Tuning a minibinder against an XRE-family transcriptional regulator

The target was a DNA-binding transcriptional regulator of the XRE family from Thermoactinomycetaceae, possibly just one domain of that protein. Its binding site combined a largely hydrophobic surface with the exposed edge of a strand.

Target sequence: MEYRYTKEVAGKIYPEPYKDHSFLFRLADLLEKKGYSQRQIARIIDVNHPFINKMANGKIEELPLGHALKLCIELECTLNDLLPIVKLNQQEEKA

Starting minibinder, 64 residues: MSAERFRELARLLLRDIERQARENGLDEIVRRAESYENEDGDFVQELGGIRFVMSAEEARAASQ

The two are predicted to dock like this:
């Protein structure tokens, strides 16, 4: 339940179009879990490090599907693992 | 990877995102998704405030 919300990036275009839901960027968590540094994964999949850093911090508005595909393959995950849709309000699920 | 294979995988990725949105009761976001071609010839689908981009260069690589 300790998801980080990236509402500010996604919410710029849709003030409340998600009905309290938003995409959550899970790249930072997955890299930590799998033991990759940002520079390592950037080198392995041949993607520039600034993009990896922006995605890990939830600061991208544009996701090249080639990058997404390479990340899914290397991290052995799905795009839904990288960008799950989560509920922005967690009052109902008390931490 | 061939252009055809890239396009197929990219479409499957987008389909999974759309399915996730529908499962959360967010059909309006899927219905309002916009698809277009940008100035560089890339195909873009905007969904949920994120632009998912299919690179024209990657799509073109296998046609050489």
């Amino acid at each position: 339940m300790e998801y980080r919300y990236t509402k500010e990036v996604a919410g710029k275009i849709y003030p409340e179009p998600y009905k309290d839901h938003s995409f959550l960027f899970r790249l930072a968590d997955l890299l930590e879990k799998k033991g990759y540094s940002q520079r390592q994964i950037a080198r392995i999949i041949d993607v520039n490090h600034p993009f990896i850093n922006k995605m890990a911090n939830g600061k991208i508005e544009e996701l090249p599907l080639g990058h997404a595909l390479k990340l899914c393959i290397e991290l052995e995950c799905t795009l839904n693992d990288l960008l799950p849709i989560v509920k922005l309000n967690q009052q109902e699920e008390k931490a | 990877m061939s252009a055809e294979r890239f396009r197929e995988l990219a479409r499957l990725l987008l389909r999974d995102i759309e399915r996730q949105a529908r499962e959360n009761g967010l059909d309006e976001i899927v219905r309002r998704a916009e698809s277009y071609e940008n100035e560089d010839g890339d195909f873009v689908q905007e969904l949920g405030g994120i632009r998912f981009v299919m690179s024209a260069e990657e799509a073109r690589a296998a046609s050489q």

All structures and changes in binding described here were predicted by computation, and none was measured.

At the start, the binder's first helix lay across target F23, L65, G66, L69 and L79, and its Q20 hydrogen-bonded to target N80 and the backbone of L83 and I85. The binder's third strand paired with the target backbone at E61, L63 and L65, while its second helix met target Y18 and H21. Each variant was made from the running best, initially this design, and compared with it. Mutated positions always belong to the binder.

The first variant combined L to M at position 14, I to F at position 17 and L to R at position 47, and it ranked lower. In the first helix, M14 kept the contact with target L65, and F17 reached target I85 as well as F23 and L79. Binder R47 only grazed the target. Elsewhere, binder D16 gained a hydrogen bond to target N80 and binder V53 lost its packing against target E62. These mixed changes singled out no culprit.

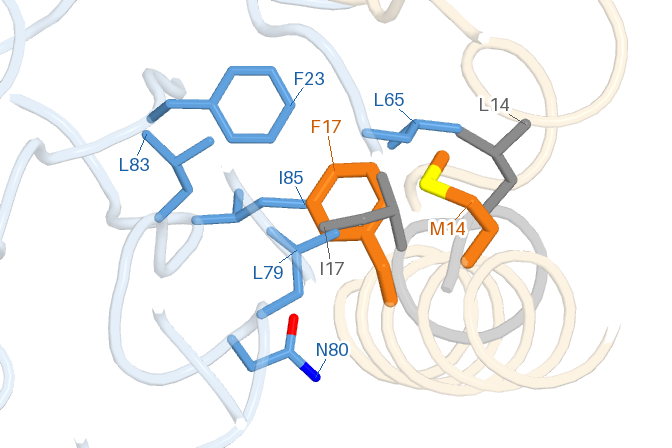
I to F at position 17 and L to M at position 14 near target F23, L65, L79 and I85, with old side chains gray, new ones orange and target residues blue. Throughout, dashed lines are the polar contacts of just the one model drawn; the text follows the consensus of the predictions, so the two can differ.

D to P at position 16 was predicted to destabilize the complex. Either residue merely brushed target N80, but binder F6 and A10 lost their contacts with target G66 and L65, even as binder L13 reached that leucine. Proline lacks the backbone hydrogen that a helix needs for its bonding, so it probably distorted the first helix.

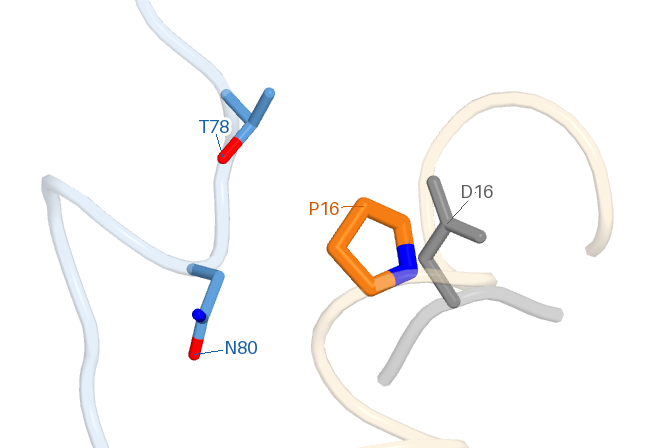
D to P at position 16, beside target T78 and N80.

With M to I at position 1 and L to F at position 9, predicted affinity fell. Both original residues rested against target L69. F9 still did, but I1 made no lasting contact. Poorer cover of that leucine may have been the cost, although neither mutation was tested alone.

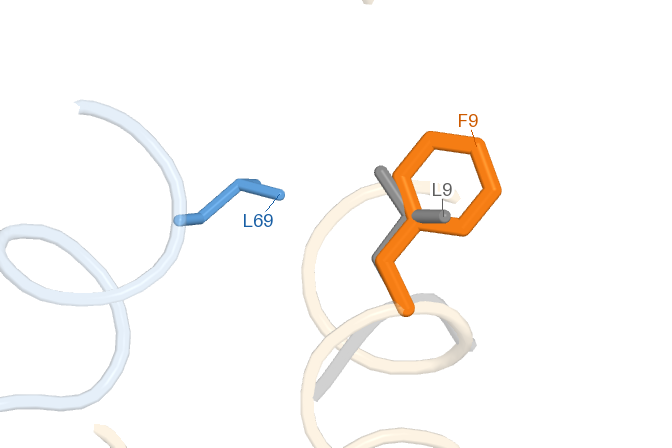
L to F at position 9, beside target L69.

L to Q at position 26 was expected to hurt. The leucine, in the second helix, lay against target H21, and glutamine kept that contact while adding a hydrogen bond to it. A polar group must shed water to form such a bond, which may have made it a poor trade for hydrophobic packing.

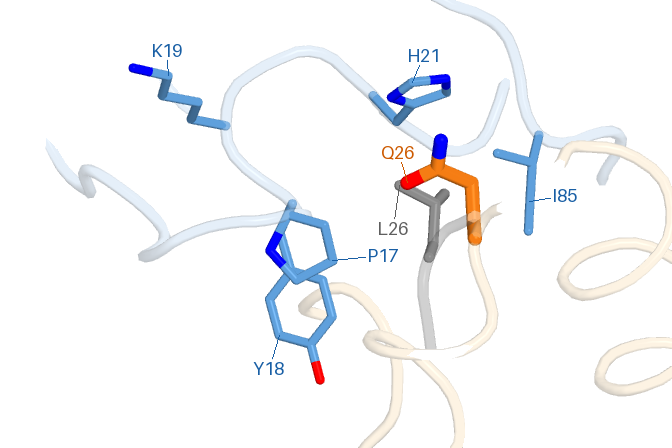
L to Q at position 26, near target Y18, H21 and I85.

The variant with L to V at position 13 and E to M at position 58 was expected to be a weaker binder. L13 had bridged target L69 and L79, whereas the shorter valine hardly reached L79. M58, in the third helix, added target L65 to its contact with G66. Lost packing at position 13 was a plausible cause, though removing the glutamate could also have mattered.

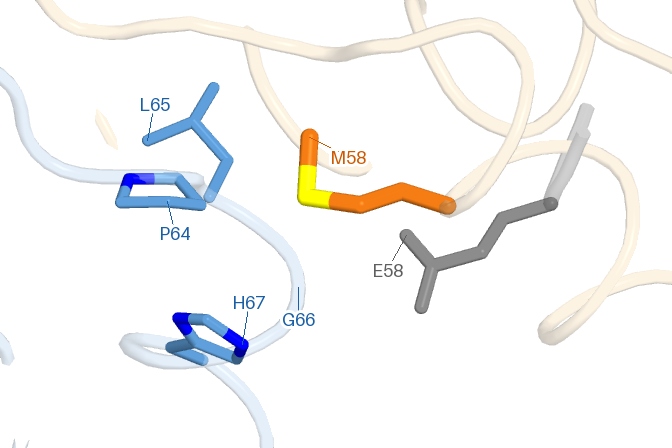
E to M at position 58, near target L65, G66 and H67.

L to V at position 14 left predicted affinity about the same. Both side chains touched target L65, so a smaller hydrophobic residue apparently sufficed in this setting. The starting design remained the running best.

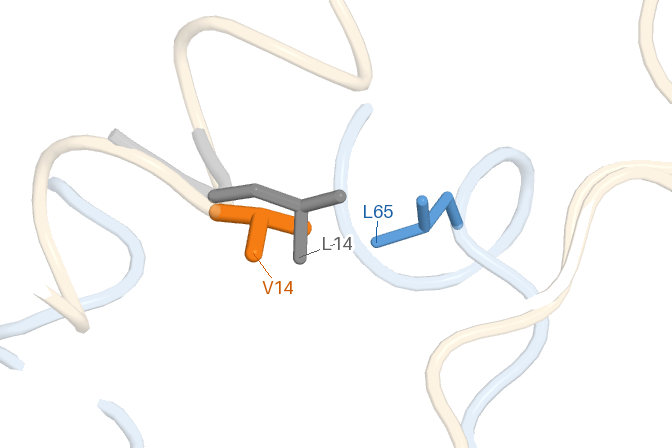
L to V at position 14, beside target L65.

A to M at position 10 together with G to K at position 48 ranked higher. Methionine extended the alanine's contact with target L65 to G66. In a binder loop where glycine had scarcely met the target, K48 lay against target Y14 and F23 and hydrogen-bonded to the backbone of Y18 and H21. The binder also shifted, bringing its L13 against target A68 and its R51 against target E61. Either longer side chain could have improved the fit, and both were carried into the new running best.

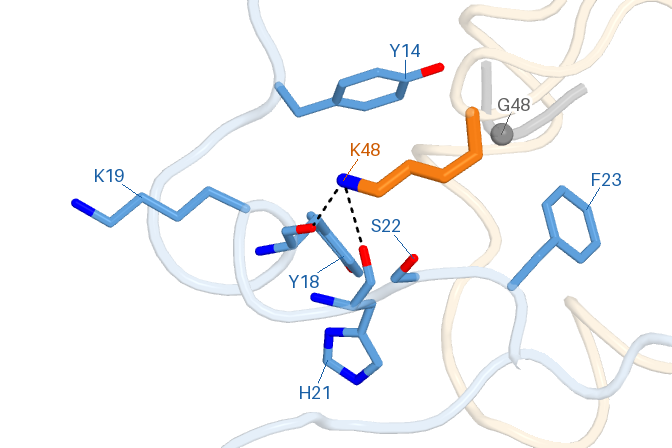
G to K at position 48, among target Y14, Y18, H21 and F23.

After M to L at position 10, K to G at position 48 and F to I at position 52, predicted affinity fell sharply. L10 touched target L69 in place of G66, and G48 made only a backbone hydrogen bond to target Y14. F52, on the pairing strand, had sat among target F23, L63, L65 and L83, but isoleucine reached only L65. An underfilled hydrophobic pocket was a likely contributor, though the three effects could not be separated.

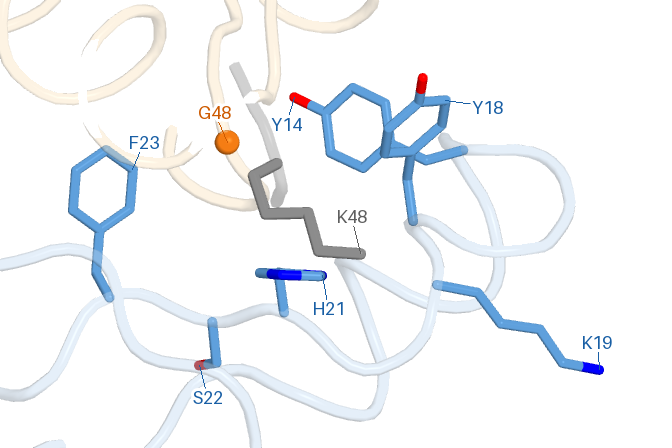
K to G at position 48, among target Y14, Y18, H21 and F23.

R to I at position 32 with E to D at position 34 ranked lower. I32 exchanged hydrogen bonds with target K12 and I13 for broader packing over Y14, P15 and Y18, while D34 preserved a salt bridge to target K12. Binder F6, M10 and E58 all lost touch with target G66, suggesting that a change at one edge had loosened another.

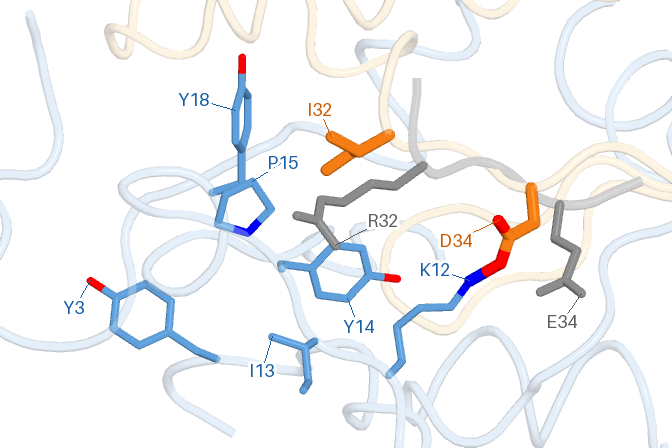
R to I at position 32 and E to D at position 34, near target K12, I13, Y14, P15 and Y18.

L to V at position 14, now made alongside M10 and K48, was predicted to destabilize the complex greatly. This time valine failed to hold the contact with target L65. Binder E58 lost its packing against target G66 and its hydrogen bonds to H67, while binder M1 and L9 picked up target I73. A previously neutral mutation had become costly, perhaps because the shifted binder needed leucine's reach.

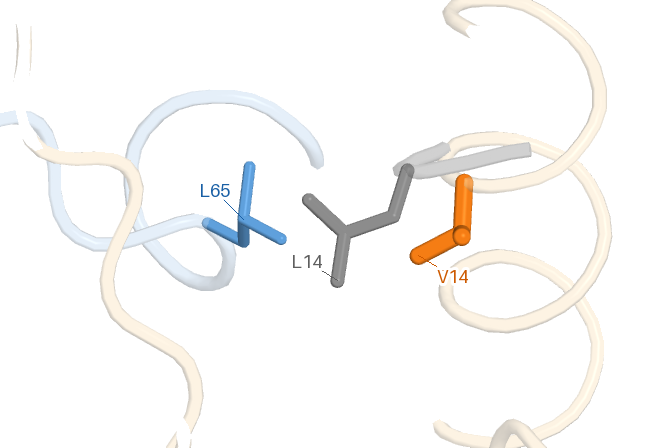
L to V at position 14, shown with target L65.

A to L at position 21 was expected to help. Alanine had only skimmed target I85, whereas leucine settled against it, and binder N24 gained a contact there too. Since this mutation came alone, the gain belonged to it, probably through better burial of the target's isoleucine. L21 joined the running best.

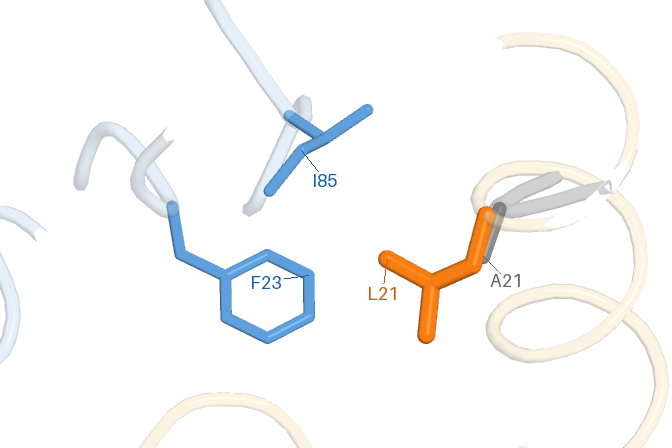
A to L at position 21, near target F23 and I85.

The combination of M to I at position 10, K to G at position 48 and I to L at position 50 ranked far lower. I10 swapped target G66 for L69, and G48 gave up the lysine's hydrogen bonds and most of its packing. L50 kept target F23, F25 and E61 and added L83. Elsewhere, binder L13, L26 and E58 lost contacts while L14 and R51 gained some, leaving no clear single cause.

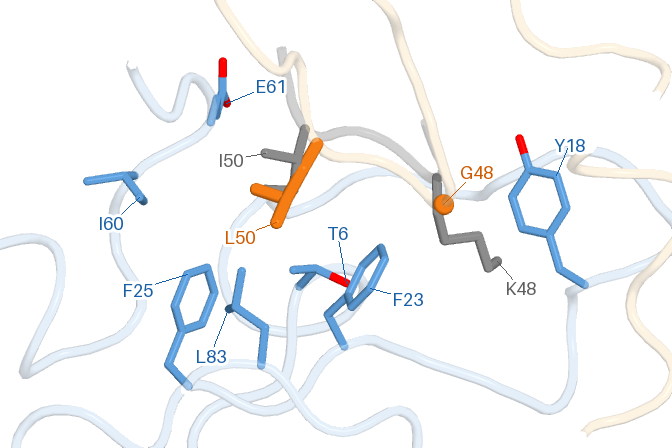
I to L at position 50 and K to G at position 48, near target F23, F25, E61 and L83.

L to R at position 47 plus F to A at position 52 was expected to give a much weaker binder. The complex could not be modelled reliably, so its new contacts were unknown. Because L47 had been peripheral and F52 had filled a pocket, removal of the aromatic ring seemed the likelier cause.

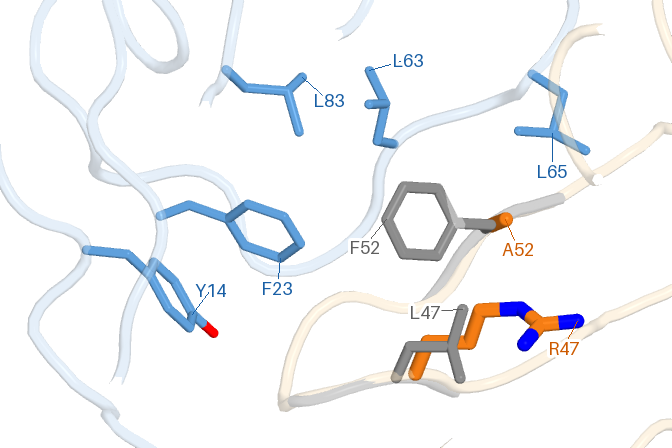
F to A at position 52 and L to R at position 47, with target F23, L63, L65 and L83.

With I to A at position 17, Q to M at position 20 and K to G at position 48, predicted affinity rose. A17 surrendered most of the packing against target F23 and L79, and G48 again lost the lysine's hydrogen bonds. M20 replaced glutamine's hydrogen-bond network with packing against target L79, N80 and I85, and binder L13 and L14 both gained contact with target L65. The first helix may have seated better on this hydrophobic surface, but no mutation could be credited alone. All three entered the running best, showing that K48 was dispensable in this setting.

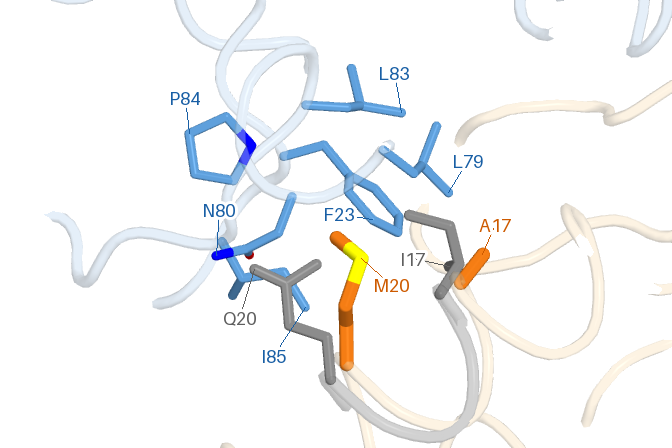
Q to M at position 20 and I to A at position 17, near target F23, L79, N80 and I85.

M to A at position 10, L to I at position 21 and E to P at position 58 were together expected to hurt. A10 lost target G66, while I21 retained target F23 and I85. E58 had touched target G66, hydrogen-bonded to H67 and formed a salt bridge with K70, and proline kept none of this. The losses at positions 10 and 58 offered the readiest explanation.

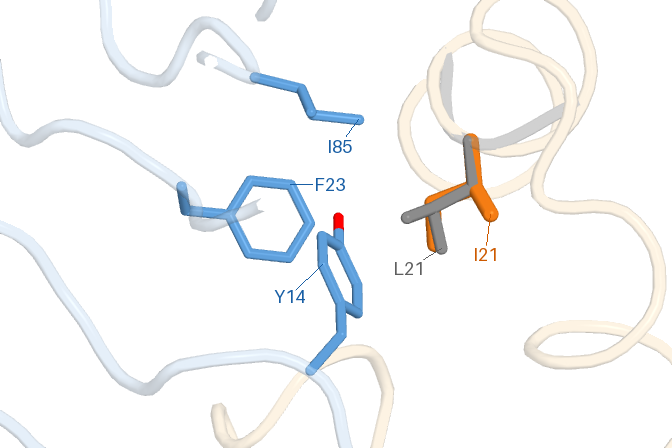
L to I at position 21, near target Y14, F23 and I85.

A variant carrying L to Y at position 26, F to M at position 52 and E to D at position 58 ranked far lower. Y26 kept target H21 but traded Y18 for I85, and M52 no longer reached target L83. D58 retained the negative charge but had no persistent partner, presumably because aspartate is one carbon shorter. Any of the three could have contributed.

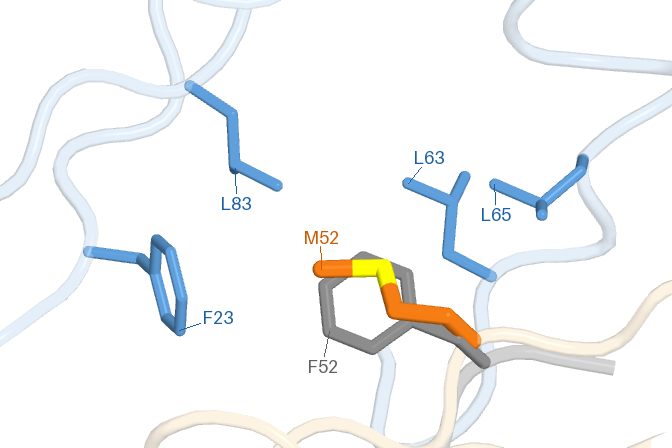
F to M at position 52, among target F23, L63, L65 and L83.

The best design overall ranked far higher than the start and had a confidently predicted interface. It carried A to M at position 10, I to A at position 17, Q to M at position 20 and A to L at position 21, all in the first helix.

Final sequence: MSAERFRELMRLLLRDAERMLRENGLDEIVRRAESYENEDGDFVQELGGIRFVMSAEEARAASQ

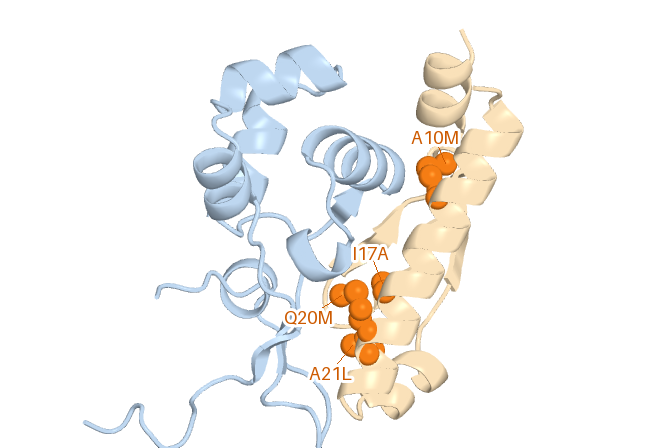
The whole final complex, with the target pale blue, the binder pale orange and side chains that differ from the start as orange spheres.

Against this target, the predictions favored a hydrophobic helix face running from target L65 and L69 to L79 and I85. On the binder, that meant leucine at positions 13, 14 and 21, with methionine at 10 and 20 and a small residue at 17. Of these, only positions 14 and 21 were tested alone. The best design also kept backbone pairing through binder R51 and V53, with I50 against target F23 and F25 and the aromatic F52 in the neighboring pocket. At the edges, it had a leucine at position 26 beside target Y18 and H21, and a glutamate at 58 long enough to reach target H67 and K70.

The predictions disfavored proline at position 16, glutamine at 26 and, once the binder had shifted, valine at 14, along with every combination that replaced binder F52 or E58. Extra hydrogen bonds did not reliably raise predicted affinity, and well-fitted hydrophobic side chains appeared to matter more.